How does a binder grip a surface where oily side chains lie beside acidic ones? Covering the first is usually rewarding, while burying the second without a polar partner is costly. That was the problem posed by a nucleotidyltransferase domain-containing protein from Synechococcus, at a site where helices bearing leucines and glutamates met a stretch of strand.

The target sequence was: MSQDIAYKKSNKITPWAVTEAKIAQVLERLLLDGSSAKIIIFGSAVRGELQFANDLDLMVIEKNISNRYQEIIRLRKLLSDVLIPIDLVVTTEESFSERSLIPGTIEYQAALQGRVLYEAS

The starting binder was this nanobody: QVQLVESGGGLVQAGGSLRLSCGASGTTGKFYMMGWYRQASGKQRELVASIFTESFTLYADSVKGRFTISRDNAKNTVYLQMNSLKPEDTAVYYCKASLRDSGKSVKYWGQGTQVTVSS

Computed backbone of the complex, before any changes:
């Protein structure tokens, strides 16, 4: 049923479809300054086919953040030329480790259903 | 100098299997992405498969269910298991790997290995 629709749509890639090239772009942009310790893709993009996602939910986990709002602005600027809607969440390793164990937090959602895109050694 | 060396290509009959390997030398760093691209004669290079982490892989639609990408981080090596090969899979297969060096993303390409699938 929905597979039949997916086959028909697979003959045409829309400009906003999530593709490998766009995922690589996102990662290359986010790693430009080297502050990320871990990046997780979560939300609707990982629950179904990437090309049918309405947006890309990203959690960027950093060791240290001096100002969270300034960091969000900085990261959104790095991603401004990637042609997909991106919902960006920025947190620290410490905050993630604590909040990922608390049901109802966005960190819990990312830990439970997310896929790790990048993890620093 | 970082070098990527592909191996495992060759001639195989349709329906057969091949396993490609790509080893990286000249660095002890961890590649945040490794992948396989291919280029058939007269065509543009296209993605076959990419692996970012064990939990995040991407495949071209034409190879899903037949090809499996994997990596061994200790050896800085990426593999492509190619099953149920078709003549349409005939191409030069290139390894790609991305590494962060001095805070910047650097991409490396191998020289390529020929895969020929006869009917």
């Amino acid at each position: 049923m929905s597979q039949d629709i997916a086959y028909k749509k697979s003959n045409k890639i829309t400009p906003w479809a999530v593709t490998e090239a766009k995922i690589a772009q996102v990662l290359e942009r986010l790693l430009l300054d080297g502050s990320s310790a871990k990046i997780i893709i979560f939300g609707s993009a990982v629950r179904g086919e990437l090309q049918f996602a309405n947006d890309l939910d990203l959690m960027v986990i950093e060791k240290n953040i001096s100002n969270r709002y300034q960091e969000i602005i900085r990261l959104r600027k790095l991603l401004s030329d990637v042609l997909i809607p991106i919902d960006l969440v920025v947190t620290t390793e410490e905050s993630f480790s604590e909040r990922s164990l608390i049901p109802g937090t966005i960190e819990y959602q990312a830990a439970l259903q997310g896929r790790v895109l990048y993890e620093a050694s | 100098q970082v070098q990527l060396v592909e191996s495992g290509g060759g001639l195989v009959q349709a329906g057969g299997s091949l396993r490609l390997s790509c080893g990286a030398s000249g660095t002890t760093g961890k590649f945040y992405m490794m992948g396989w691209y291919r280029q058939a004669s007269g065509k543009q290079r296209e993605l076959v498969a990419s692996i970012f982490t064990e939990s995040f892989t991407l495949y071209a639609d034409s190879v899903k269910g037949r090809f499996t990408i994997s990596r061994d981080n200790a050896k800085n090596t990426v593999y492509l298991q190619m099953n149920s090969l078709k003549p349409e899979d005939t191409a030069v297969y290139y390894c790609k790997a991305s590494l962060r060096d001095s805070g910047k993303s650097v991409k490396y390409w191998g020289q390529g290995t020929q895969v020929t699938v006869s009917s």

Residues are numbered sequentially along each chain, not by an antibody scheme. All the structures and outcomes here were computed, and only experiments could confirm them.

In the starting model, the binder's CDR2 lay against the target strand around V116 and L117, while binder Y37 and S50 hydrogen-bonded to target E20. CDR1 and CDR3 met the helix near target L31. Each variant was compared with the current lead, initially this design.

The predicted outcome for S50D+T53S+S55G was a large loss. Binder S50 had bonded to target E20, and binder T53 and S55 to the backbone of target V116. The variant could not be placed reliably. An aspartate facing a glutamate may have been repelled, and glycine had no hydroxyl to offer, but these effects could not be separated.

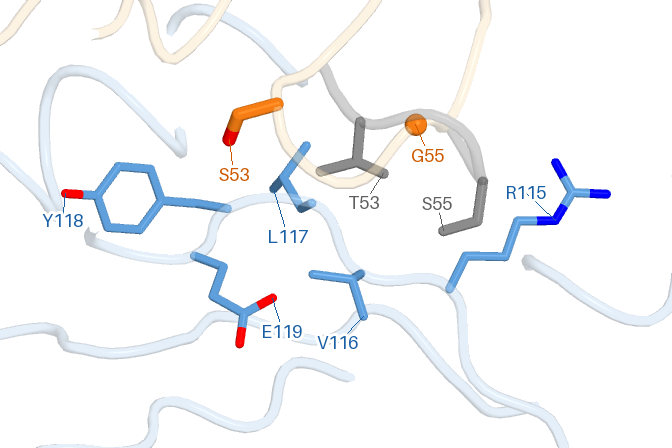
Binder T53S+S55G is shown by target V116, L117 and Y118, with old side chains gray, new ones orange and target residues blue. Dashes in these pictures mark polar contacts in a single prediction; the text follows the consensus of the predictions, so the two can differ.

The computed consequence of Y32L+G103F+S105L was much weaker binding. Binder Y32 had rested on target L27, L31 and Y118, while the two CDR3 positions only grazed the target. No dependable pose emerged, so the lost ring and the added bulk both remained suspects.

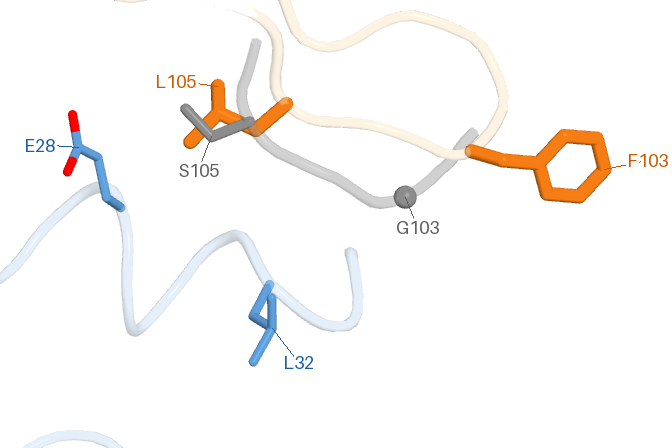
Binder G103F+S105L is shown near target E28 and L32.

With S55V+G103R, association was predicted to be favored over the current lead. Binder position 55 traded its bond to the target backbone for packing against L117. The new arginine made a salt bridge and a backbone hydrogen bond with target D33, perhaps outweighing the nearby positive charge of target R74. The pose shifted too: binder Y32 moved from target L27 to E28 and L32, and binder L47 and S50 let go of target E20. Both replacements were carried forward.

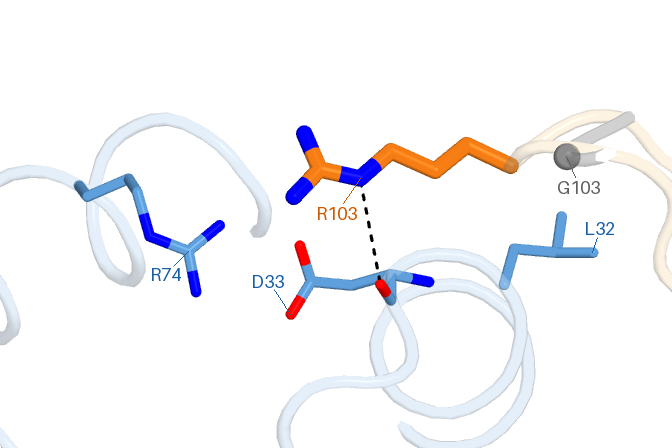
Binder G103R is shown with target L32, D33 and R74.

Against this new lead, L58Y+R103H+K104F gave a large predicted loss. Binder L58 had touched target E20 and A21, and binder K104 had merely brushed target L32. A mostly neutral histidine would probably not sustain the salt bridge to target D33, although the pose was too uncertain to tell.

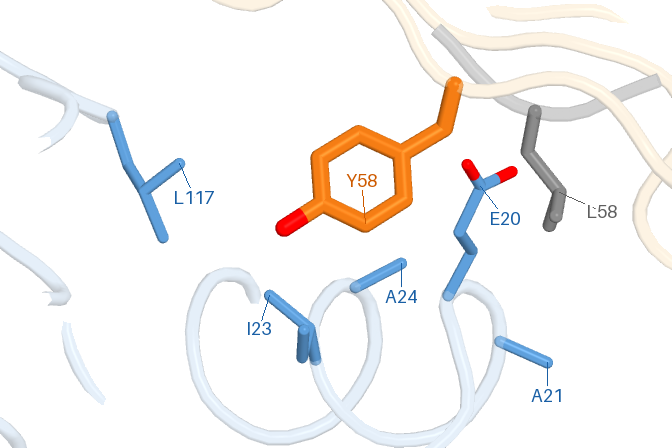
Binder L58Y is shown near target E20, A21 and A24.

T53D alone sharply weakened modelled binding. In the current lead, this threonine contacted target L31 and Y118 and bonded to the backbone of L117. No trustworthy pose was found, but a carboxylate would plausibly be hard to bury among those side chains.

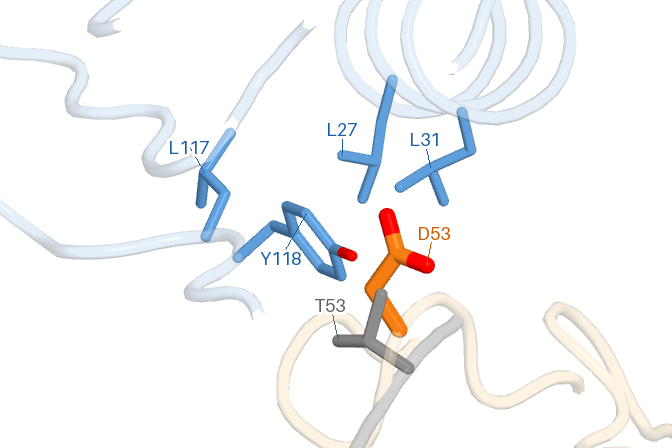
Binder T53D is shown among target L27, L31, L117 and Y118.

For the binder carrying Y32W+L58Y+S105K, predicted association was strongly disfavored. Binder Y32 had hydrogen-bonded to target E28 and lain against L31 and L32, the latter also touched by binder S105. All three side chains grew, so crowding was possible, but there was no clear pose in which to check.

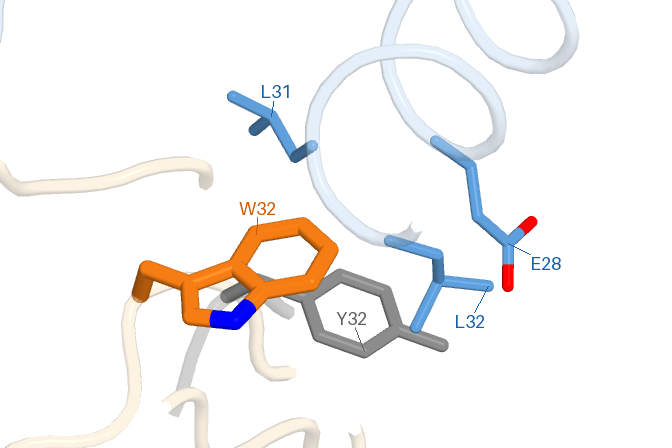
Binder Y32W is shown beside target E28, L31 and L32.

The computed result for F52R+R100Y was a heavy loss. Binder F52 had covered target A24, L27 and E28, and binder R100 had bonded to the backbone of target L32 and D33. The new arrangement was unresolved, though putting a charge on a largely nonpolar patch seemed a likely cost.

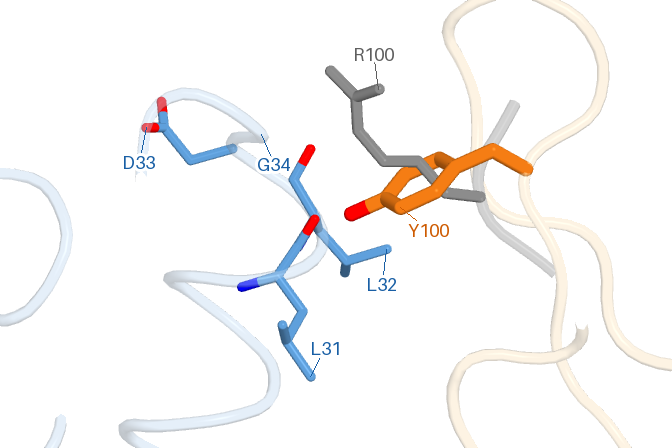
Binder R100Y is shown by target L31, L32 and D33.

The predicted consequence of R100V was stronger binding. Valine gave up the arginine's hydrogen bonds and nestled against target L31 and L32, suggesting that a compact nonpolar group suited these leucines. The pose moved again: binder L47 and S50 regained target E20, and binder Y32 returned to target L27, losing its bond to E28 and contact with L32. Binder T53 also left target L31. This variant became the current lead.

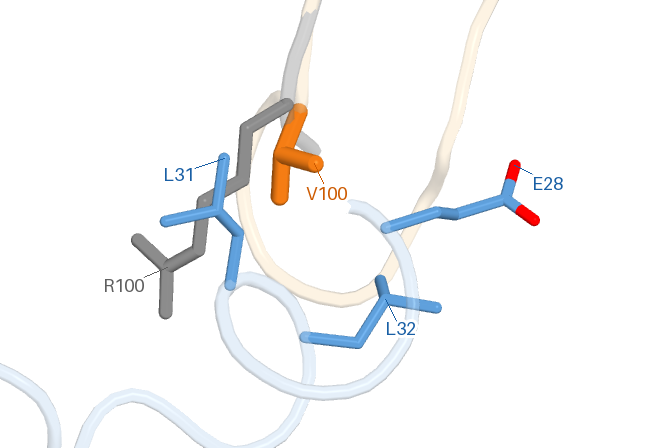
Binder R100V is shown with target E28, L31 and L32.

With M33S+L58D+S98R, modelled association was far less favorable. Binder L58 had leaned on target E20 and L50, whereas binder M33 and S98 had made little or no contact. The variant found no convincing placement. Repulsion between the aspartate and target E20 was one possible cause, but it was not isolated.

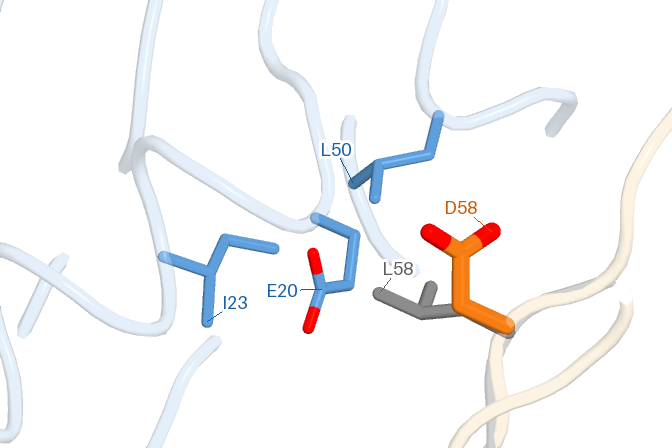
Binder L58D is shown near target E20, I23 and L50.

The predicted outcome for E54N was a wash. Neither glutamate nor asparagine made lasting contact with the target, which probably explained the indifference. The replacement was not kept.

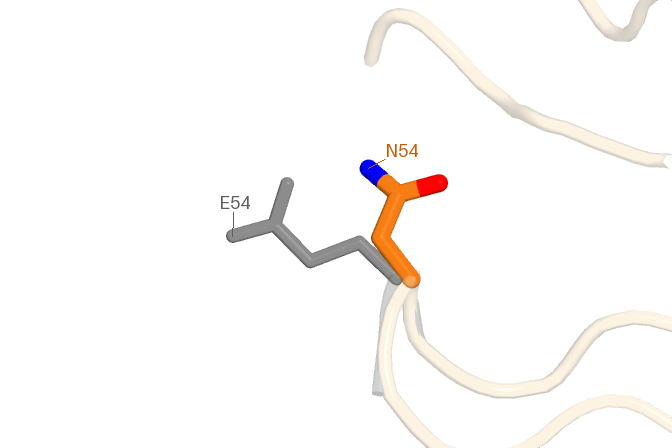
Binder E54N is shown with no target residue close enough to draw.

T53A+E54N greatly weakened computed binding. Alanine still touched target L117, but the threonine's bond to the backbone of target V116 disappeared, as did that between binder S50 and target E20. Because E54N alone had been neutral, the comparison pointed to T53A, and probably to its missing hydroxyl.

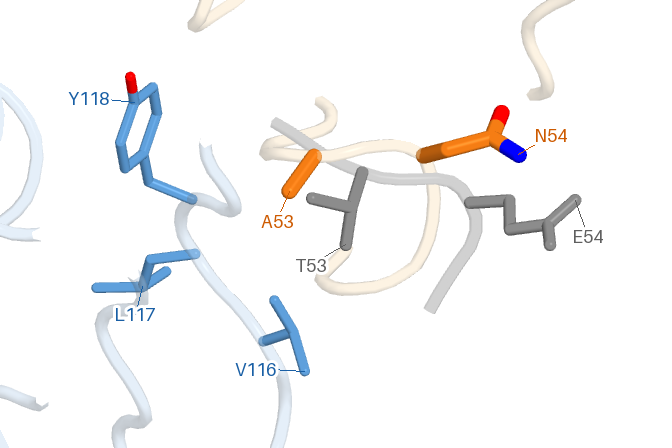
Binder T53A+E54N is shown by target V116, L117 and Y118.

For F52N+K104R, association was expected to be strongly disfavored. Binder F52 had spanned target I23, A24, L27 and L117, while binder K104 scarcely reached the target. No reliable pose resulted, but a small polar amide seemed a poor substitute for a ring bridging helix and strand.

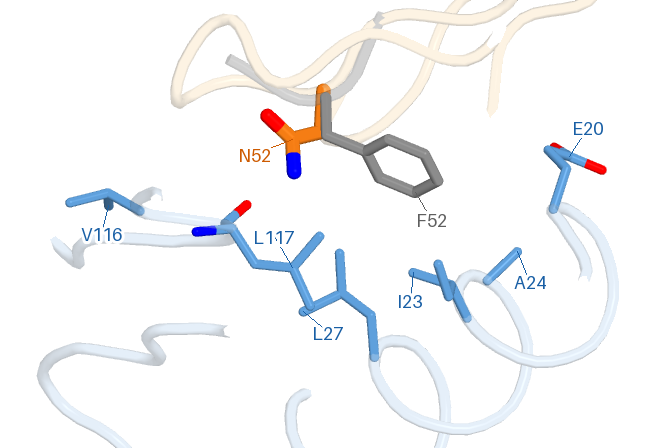
Binder F52N is shown among target I23, A24, L27 and L117.

Compared with the current lead, V55S+L58Y+R103G was a predicted gain. The restored serine again bonded to the backbone of target V116. Binder R103 had by now been only skimming target L32, as did the glycine, so its removal probably cost little. The tyrosine kept the leucine's contact with target E20 but not L50, and binder D61 lost a hydrogen bond to target Q51. The recovered backbone bond was an appealing explanation, though no replacement could take sole credit, and L58Y had also appeared in two losing combinations. All three were carried forward.

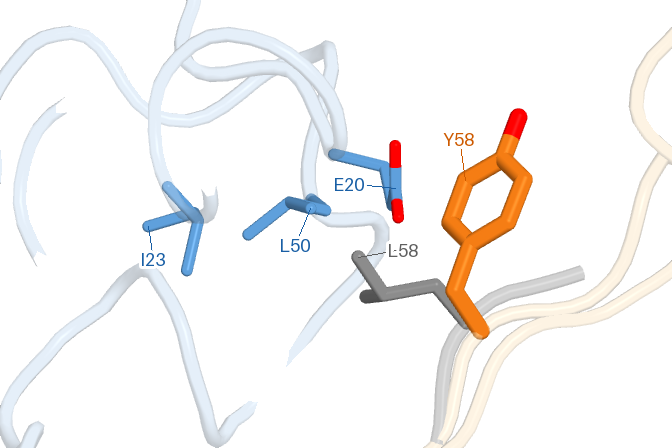
Binder L58Y is shown with target E20, I23 and L50.

The modelled consequence of T53V was much weaker binding. Valine has nearly the shape of threonine, with a methyl in place of the hydroxyl. It kept contact with target L117, yet neither it nor binder S55 bonded to the backbone of target V116. As with alanine, nonpolar contact was apparently not enough.

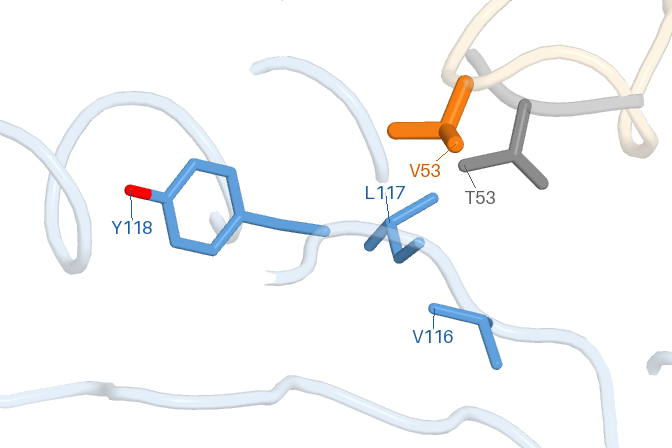
Binder T53V is shown beside target V116, L117 and Y118.

For the binder carrying V100M+G103V, predicted association fell far behind the current lead. Methionine still lay on target L31 and L32, and binder position 103 still only grazed L32, so local contacts did not explain the result. Elsewhere, binder K30 lost its bond to the backbone of target E119, and binder S50 and F56 lost packing against target E20 and L117, respectively.

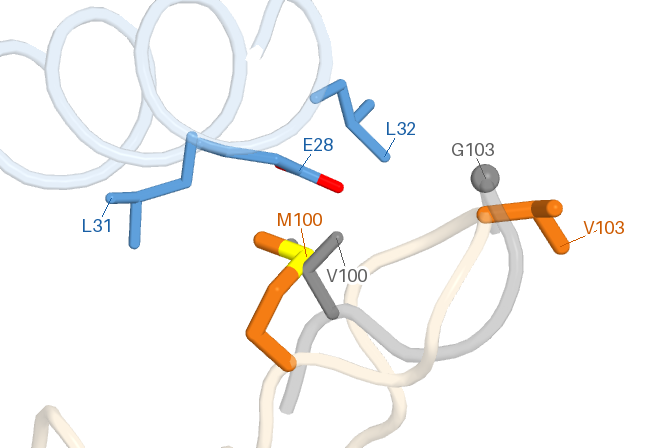
Binder V100M+G103V is shown near target E28, L31 and L32.

The computed outcome for F52L was a large loss. Phenylalanine had reached target E20, I23, A24, L27 and L117, of which leucine retained only A24. Binder K30 and T53 also lost their bonds to the target backbone, and binder S50 its packing against target E20. The ring's breadth, beyond simple oiliness, seemed to keep the binder seated.

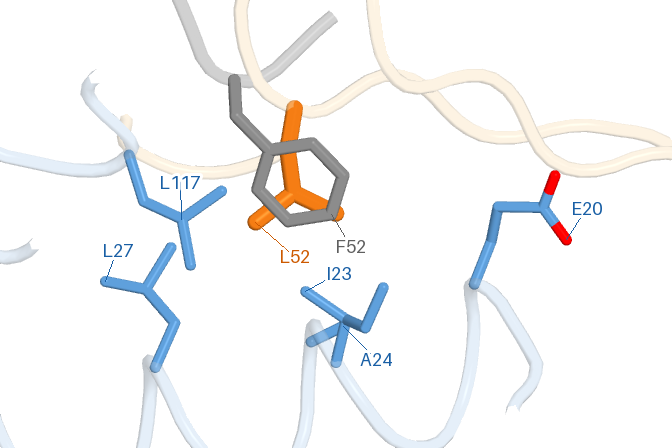
Binder F52L is shown among target E20, I23, A24, L27 and L117.

The best design overall was therefore the one produced by V55S+L58Y+R103G. Since two of those replacements were reversions, it differed from the start only by L58Y+R100V. Its interface was modelled with confidence, and its predicted binding was far better than the starting design's.

Its sequence was: QVQLVESGGGLVQAGGSLRLSCGASGTTGKFYMMGWYRQASGKQRELVASIFTESFTYYADSVKGRFTISRDNAKNTVYLQMNSLKPEDTAVYYCKASLVDSGKSVKYWGQGTQVTVSS

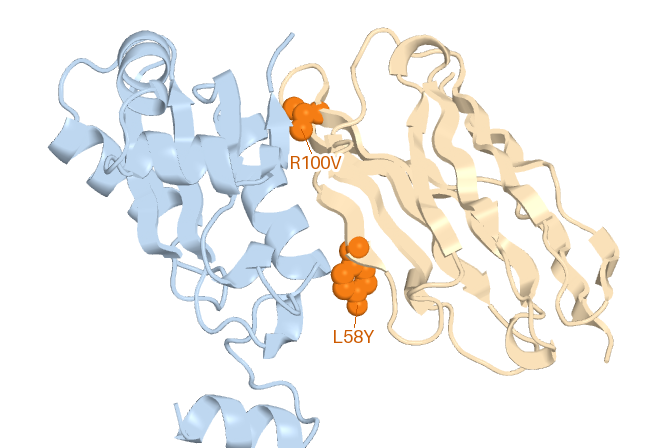
The final complex is shown with the target pale blue, the binder pale orange and the side chains that differ from the start as orange spheres.

So what did this target want? The predictions favored a broad aromatic ring at binder position 52, between the target's helix and strand, with hydroxyls at binder T53 and S55 to engage the backbone of target V116. They favored a compact valine at binder position 100 against target L31 and L32. Around that core, binder Y32 and F56 supplied aromatic packing, binder S50 and Y58 met target E20, and binder S105 and K107 gave target E28 polar partners.

The predictions argued against smaller or charged side chains at binder position 52, and against nonpolar or acidic ones at 53. More tentatively, because those replacements came in combinations, they also disfavored acids facing target E20 and added bulk at binder position 105.